# Substitutions in a minibinder against a Pseudovibrio thioesterase domain

The binder covered a surface of target strands and loops, where exposed aromatic side chains lay among charged ones. The target was a thioesterase domain-containing protein from Pseudovibrio exalbescens, and the binder had 63 residues.

Target sequence: MTFLPYEMEPNSNHQHCVVCSPTAPGSLALVFTAHPDGSVTTDFFPDEAVQGYTGQVHGGIIASLLDAAMTHVLFQRGVEAVTAELKVRYVKPVQLKNSLRVAAWEPETSRRIFELYGEIRQAGKVVAWAEGKFMKRPAARP

Starting binder: DKNYTKFRFGGSTYTLKIGPDGKLVVFRKAKDEPIPRPVPVESMSPDLRAAVYENVAEMLAQQ

Modelled complex:
């Protein structure tokens, strides 16, 4: 039996996310694909709406894409978590009007601190990478 | 507690786990690499593949 990649549905507690919400105003409305190996990917075509310096994607958007991808790795395995630390390395300027591939994965599955990694590639080259530490989201109080 | 194992081979650190589909997933972090990255099993040398399978067998035997 073989699992296939699938497009992830919005998490019920994440339906207004500025990256993945299909309905929130100003959302990028990105759909993440979950893969059989537990990784996730999404493709994004940046235009002037996400511009920082002229012709380049804003660094905060880059960080948001990586954080969202890592969060979705955890959603795939039933974990709702909050970001505790995000370390982003900006390797190359990320250009508008050129498709991005965002990917994230979790090599070492843990129960306490979740350590995830991600990359953004443009034209086959790594333009940014990140390491994230996540903590399980506290249960809502009654 | 853990459903992964790690070993060193050829100066790199490898992390092995069983993915949600029940198949082996392998990550490599070379000394000069900033993060561990996925490595397709089909791209591995025979010696590396043998080391991977030995470590998988050890990991599963401890369950």
């Amino acid at each position: 039996m073989t699992f296939l990649p699938y497009e992830m549905e919005p998490n019920s507690n994440h339906q207004h996310c500025v990256v993945c919400s299909p309905t929130a105003p100003g959302s990028l409305a990105l759909v993440f694909t979950a893969h059989p190996d537990g990784s996730v990917t999404t493709d994004f075509f940046p235009d002037e709406a996400v511009q920082g310096y002229t012709g380049q994607v804003h660094g905060g958007i880059i960080a948001s894409l990586l954080d969202a991808a890592m969060t979705h790795v955890l959603f795939q395995r039933g974990v709702e978590a909050v970001t505790a630390e995000l370390k982003v390395r900006y390797v190359k300027p990320v250009q508008l009007k050129n498709s991005l591939r965002v990917a994230a994965w979790e090599p070492e599955t843990s129960r306490r601190i979740f350590e995830l990694y991600g990359e953004i590639r443009q034209a086959g080259k790594v333009v940014a990478w990140a390491e994230g530490k996540f903590m399980k989201r506290p249960a809502a109080r009654p | 507690d853990k459903n992964y194992t790690k070993f060193r081979f050829g100066g790199s650190t490898y992390t092995l786990k069983i993915g949600p589909d029940g198949k082996l997933v392998v990550f490599r972090k070379a000394k000069d690499e900033p993060i561990p990255r996925p490595v397709p099993v089909e791209s591995m040398s025979p010696d590396l593949r043998a080391a991977v399978y030995e470590n998988v067998a050890e990991m599963l035997a401890q369950q």

All structures and binding effects described here came from prediction rather than measurement. Every substitution was made in the binder, on the best design so far.

## N3D/D21N/P36A

Binder N3 grazed target T109, while D21 touched target F3 and hydrogen-bonded to target P36, backbone to backbone. The binder's own P36 lay against target P107 and Y117, its backbone bonded to W105. The combination was predicted to be highly unfavorable for binding and was dropped. No reliable pose emerged. Losing the proline's rigid ring may have mattered, but its effect was not isolated.

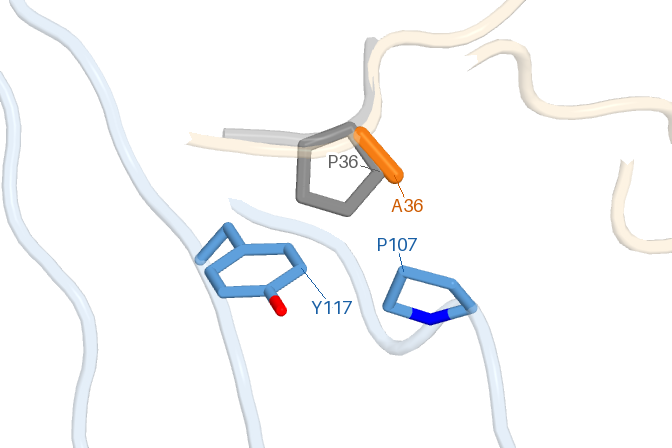
P36A beside target P107 and Y117, with the old side chain gray, the new one orange and target residues blue. Each close-up shows one of several predicted models, with close polar atoms joined by dashes; only those that persist from model to model count as bonds in the text.

## T13I

T13, on the binder's second strand, had no lasting target contact. T13I left the binder about equally potent in the prediction and was not kept. Isoleucine also stayed clear of the target, so its added hydrophobicity apparently had nothing to act on.

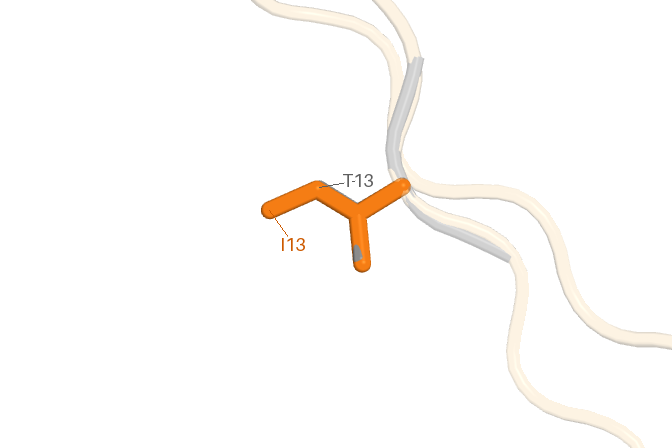
T13I, with no target residue close enough to draw.

## N3D/K17Q/D21S

Binder N3 skimmed target T109, strand residue K17 hydrogen-bonded to the target E106 backbone, and D21 met target F3 and P36. Predicted association was favored over the start, and this became the best design so far.

Q17 bonded to the backbones of both target E106 and P107, as suits an amide that can donate and accept hydrogen bonds. S21 kept the old contacts and added a bond to the target P36 backbone, which binder P20 now touched too. D3 still only brushed T109. The extra bonds plausibly helped, though the credit belonged to the set.

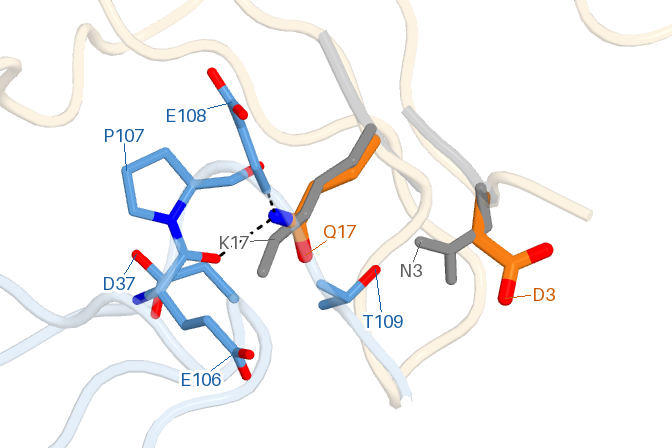
K17Q and N3D with target D37 and E106 through T109.

## Y4K

Binder loop residue Y4 rested against target E108 and hydrogen-bonded to it. The binder with Y4K was predicted to underperform the best design so far and was discarded. Despite its complementary charge, lysine found no stable partner. Binder D3 ended up near the like-charged E108, and T15 shifted from target P107 to E108. The ring had probably helped seat this end of the binder.

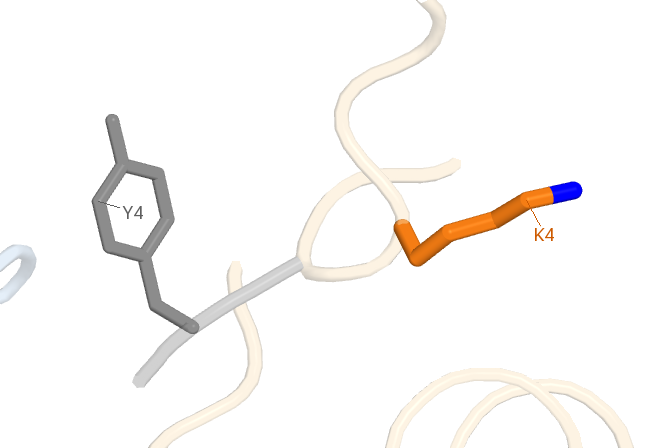
Y4K, with the old binder laid onto the new pose and no target residue close enough to draw.

## P38R

Binder loop residue P38 leaned on target W105. P38R was computed to be favorable for binding and was carried forward. Arginine reached target D37 and formed a salt bridge. Elsewhere, binder D3 gained a salt bridge with target R111, while binder R37 lost touch with W105. The new charge pairs seemed to outweigh the lost packing.

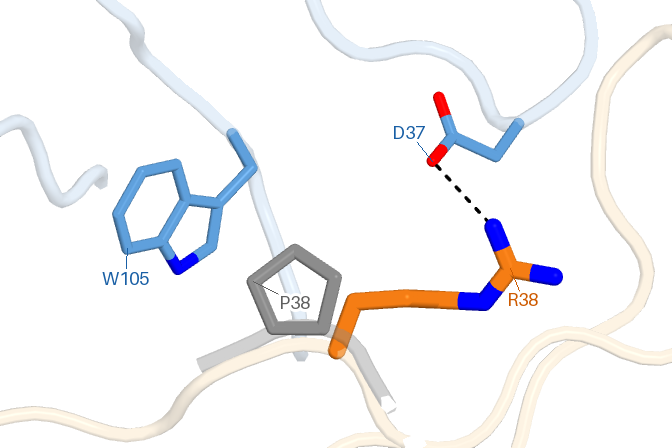
P38R with target D37 and W105.

## S21N/I35M/R37K/R38F

Binder S21 met target F3 and P36, and I35 nestled against target W105, Y117 and W129. Binder R37 and R38 formed salt bridges with target E119 and D37, respectively. The predicted binder was far less potent and was set aside. Its placement was uncertain. Phenylalanine could not keep the D37 bridge, but any of the four changes might have contributed.

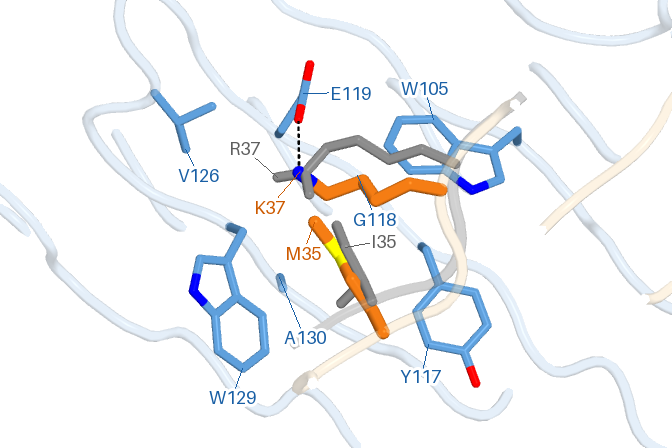
I35M and R37K near target W105, Y117, E119 and W129.

## D3Y/K6E/P20V

Binder D3 bonded to target T109 through its backbone and paired with R111. K6, on the first strand, formed a salt bridge with target E108, and P20 covered target P36, D37 and G38. Modelled association was strongly disfavored, so none was retained. There was no dependable pose. Two charge pairs had been removed, and glutamate at position 6 might have repelled E108.

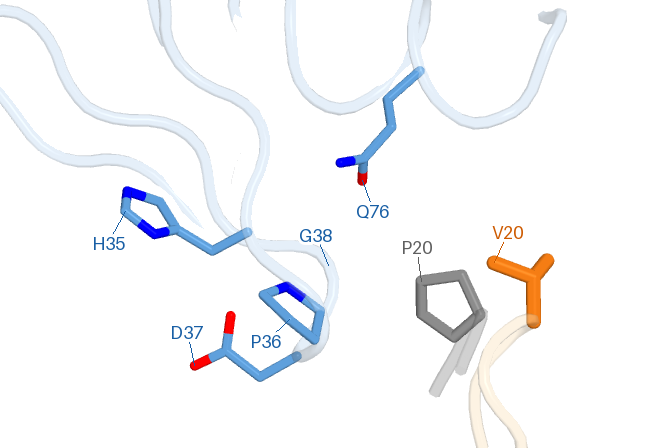
P20V near target P36, D37 and G38.

## M44L

Binder loop residue M44 had no persistent target contact. The binder with M44L roughly matched the best design so far in predicted binding, and methionine stayed. Leucine likewise made no contact, consistent with a conservative swap outside the interface.

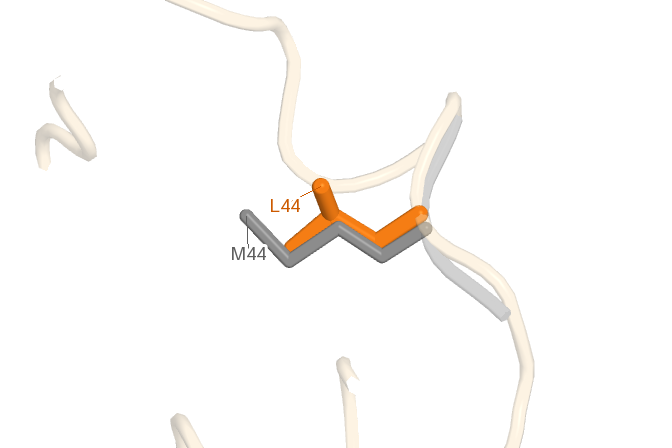
M44L, with no target residue within drawing range.

## D1S/R8K/D47E/M59W

Binder D1 at the terminus, R8 on the first strand, and D47 and M59 in the helix all lacked steady target contacts. Together, the substitutions were predicted to favor binding, giving a new best design so far. None of the replacements engaged the target either, so contacts did not explain the gain.

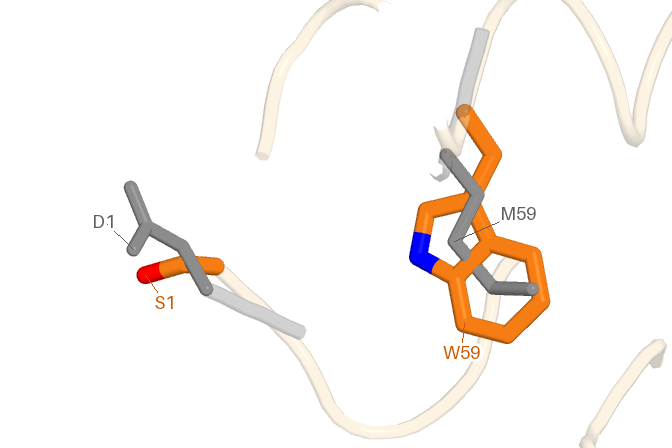
D1S and M59W, with no target residue near enough to show.

## K6R/F27L/P34R/I35T

Binder K6 paired with target E108, and F27, on the third strand, lay against target W105 and P107. Binder P34 touched target W129, and I35 met W105, Y117 and W129. Predicted potency fell sharply, and the design was abandoned. No credible pose was found. Shrinking or polarizing several nonpolar side chains probably suited the aromatic patch poorly.

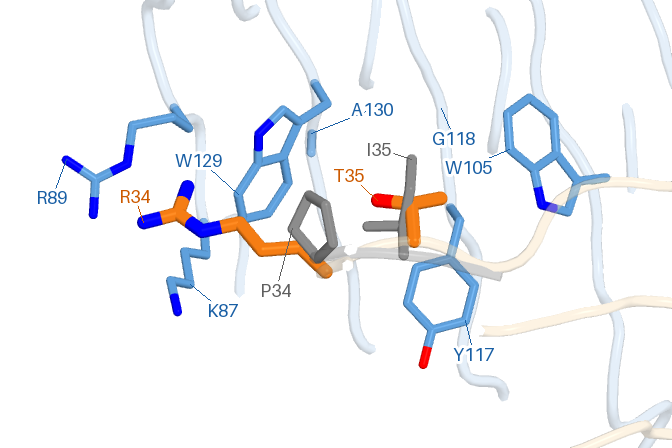
I35T and P34R near target W105, Y117 and W129, with the variant laid onto the earlier design's pose.

## D3S/K6R/R38E

Binder D3, K6 and R38 formed salt bridges with target R111, E108 and D37, respectively. Computed association was heavily disfavored relative to the best design so far, which stood. The binder could not be placed with certainty. Serine removed one charge, and E38 would have faced the acidic D37, both plausible costs.

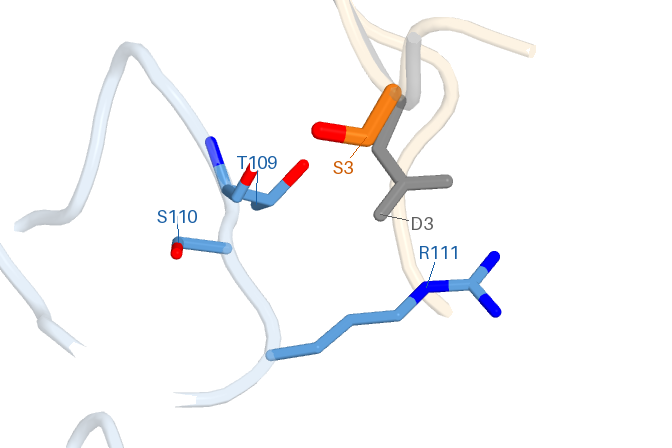
D3S near target T109, S110 and R111, with the variant laid onto the earlier design's pose.

## K6R

Binder K6 lay along target E108 and paired with its charge. With K6R alone, the binder was predicted to underperform, so lysine stayed. Arginine preserved both interactions, but binder Y4 lost its hydrogen bond to E108. The bulkier guanidinium group may have disturbed how the two residues shared that glutamate.

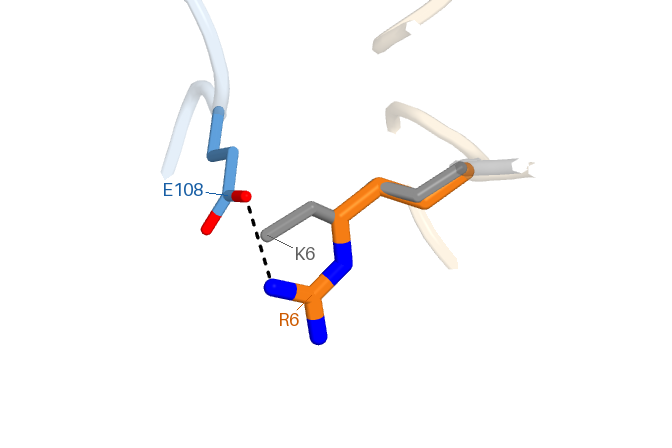
K6R beside target E108.

## S1E/S21D/R37Y/E58K

Binder S1 and E58 had no regular target contacts, while S21 bonded to the target P36 backbone. Binder R37 paired with target E119, close to the like-charged R121. The set was predicted to be very unfavorable for binding and was rejected.

Y37 touched target W105 and hydrogen-bonded to E119, replacing the salt bridge. D21 still touched target F3 and P36 but lacked the backbone bond, and E1 and K58 stayed unengaged. Binder D3 lost its bonds to target T109 and R111, and Y4 its bond to E108. These scattered losses probably outweighed the tyrosine's packing.

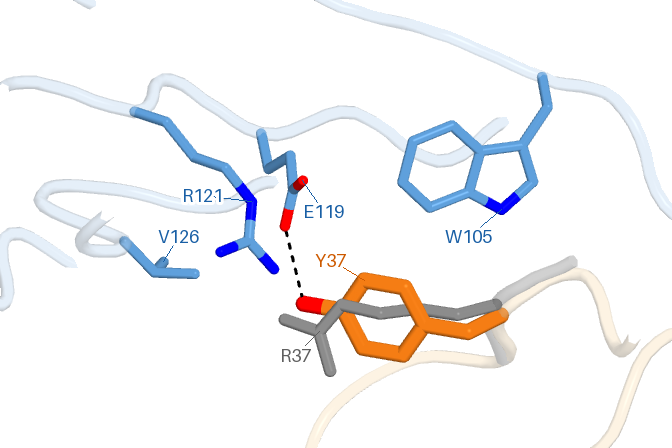
R37Y with target W105, E119, R121 and V126.

## K6R/S21K/F27L/P34E

Binder K6 paired with target E108, S21 met target F3 and P36, F27 covered W105 and P107, and P34 touched W129. The substitutions rendered the modelled binder much less potent and were not adopted. Its pose was unresolved. K6R had been unfavorable alone, and new charges beside target F3 and W129 may have added to the cost.

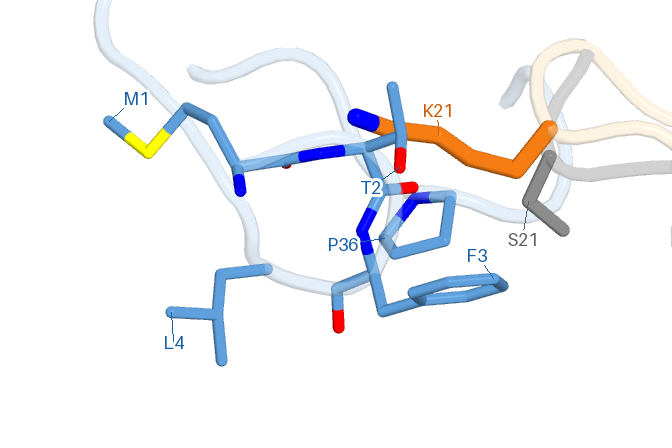
S21K near target T2, F3 and P36, with the variant laid onto the earlier design's pose.

## K6V/P20M/S21G/V25L

Binder K6 paired with target E108, the P20–S21 loop fitted against target F3 and P36 through G38, and V25 touched target D37. Predicted association was strongly disfavored, and the design was dropped.

V6 only brushed E108, while M20 and G21 merely grazed F3. L25 still met D37. Binder Y4 gained contact with target T109, but D3 lost its backbone bond there. Replacing proline and introducing glycine probably loosened the loop, on top of the lost salt bridge.

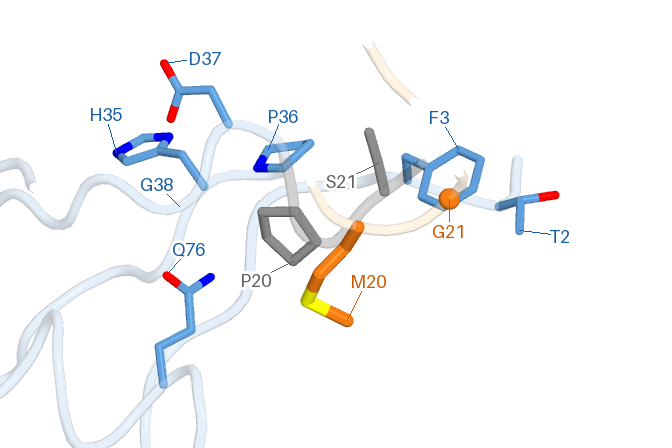
P20M and S21G near target F3, P36, D37 and G38.

## K6N/V25K/I35V

Binder K6 engaged target E108, V25 lay against target D37, and I35 contacted W105, Y117 and W129. This binder was predicted to fall far short of the best design so far and went no further. No trustworthy pose appeared. Asparagine could not form the salt bridge, and valine offered the aromatics less surface, though neither effect was isolated.

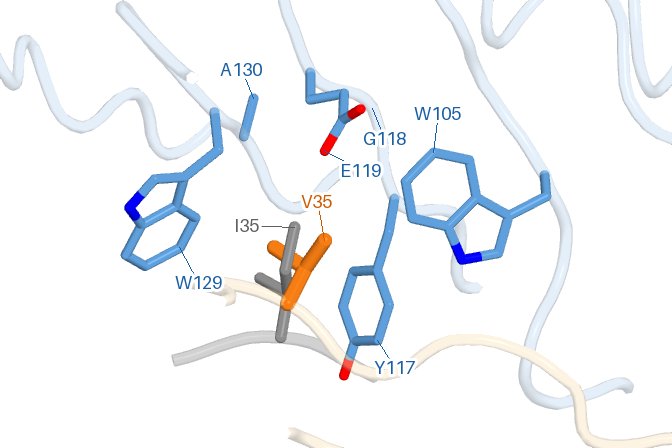
I35V near target W105, Y117 and W129.

## K6F

Binder K6 supplied packing and a salt bridge to target E108. K6F was computed to be unfavorable for binding and was not kept. Phenylalanine made no lasting target contact, presumably because an uncharged ring offered the carboxylate little.

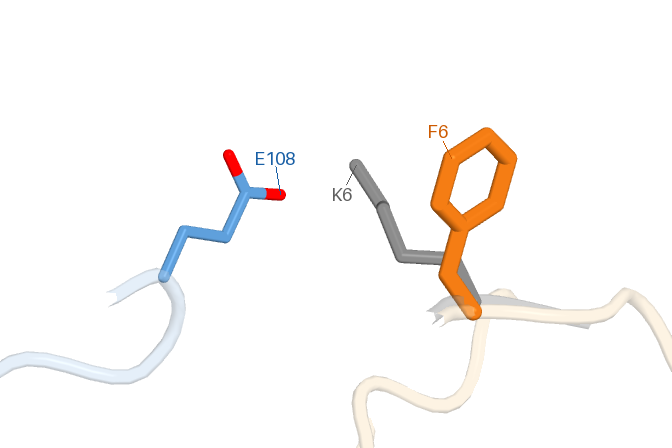
K6F with target E108.

## Q17R/S21F/F27E/I35Q

Binder Q17 bonded to the target E106 and P107 backbones, and S21 to that of target P36. Binder F27 and I35 both met target W105 and neighboring rings. Expected potency was far lower, and the set was discarded. The binder had no convincing placement. Polar replacements at 27 and 35 likely weakened the hydrophobic contact, although all four changes remained suspects.

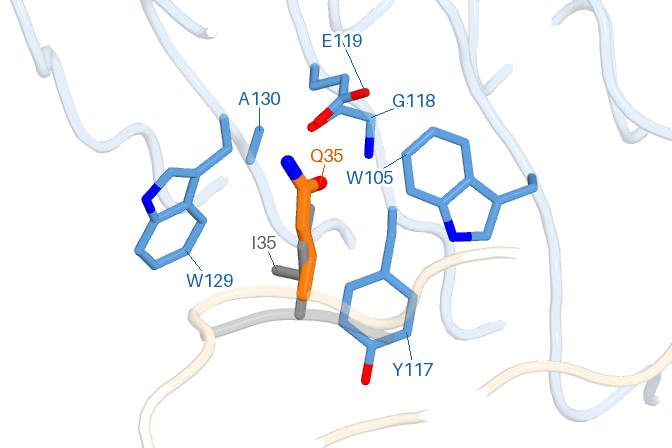
I35Q near target W105, Y117 and W129, with the variant laid onto the earlier design's pose.

## Y4W

Binder Y4 sat against target E108 and hydrogen-bonded to it. With Y4W, predicted association was about on par with the best design so far, and tyrosine was retained. Tryptophan touched target E108 and T109 and bonded to the T109 backbone, while binder D3 lost its bonds to T109 and R111. Gains and losses appeared to cancel.

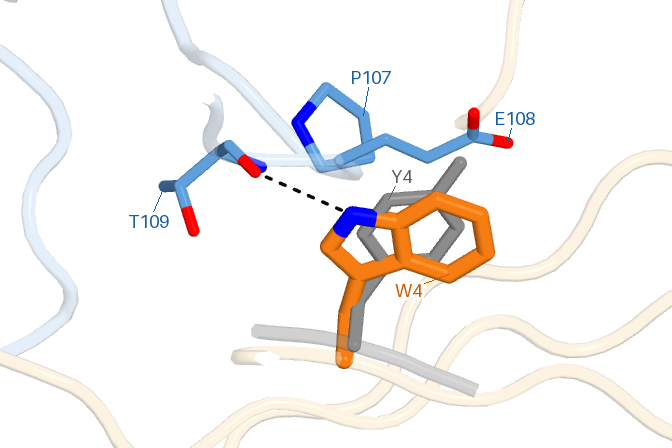
Y4W with target P107, E108 and T109.

## The final design and what the target wants

The best design overall carried D1S/N3D/R8K/K17Q/D21S/P38R/D47E/M59W. It was predicted to bind far better than the start, with a confidently modelled interface.

Final binder: SKDYTKFKFGGSTYTLQIGPSGKLVVFRKAKDEPIPRRVPVESMSPELRAAVYENVAEWLAQQ

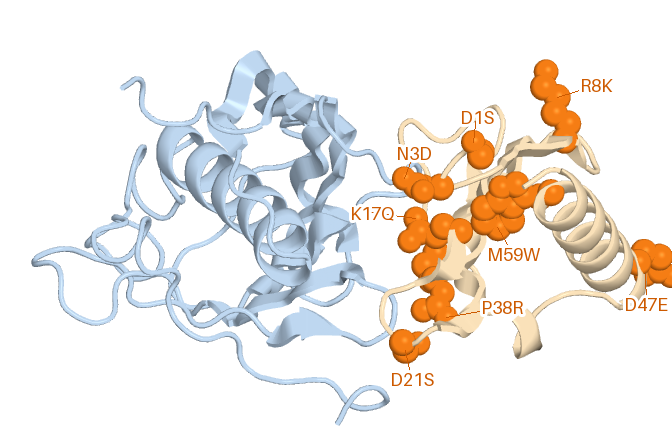
The final complex, with the target pale blue, the binder pale orange and side chains differing from the start as orange spheres.

The predictions favored a nonpolar center, with binder F27, P34, I35 and P36 covering target W105, P107, Y117 and W129. Every design that altered these binder residues fared far worse, though always with other substitutions present.

Around that center, they favored complementary charges: binder D3 for target R111, K6 for E108, R37 for E119 and R38 for D37. Single substitutions gave the clearest evidence. Arginine was preferred to proline at 38, lysine to arginine or phenylalanine at 6, and an aromatic ring to lysine at 4. With less direct support, glutamine at 17 and the compact P20–S21 loop suited the target's exposed backbone.

The predictions argued against reversing those charges, loosening that loop, or putting smaller or polar side chains against the aromatic patch.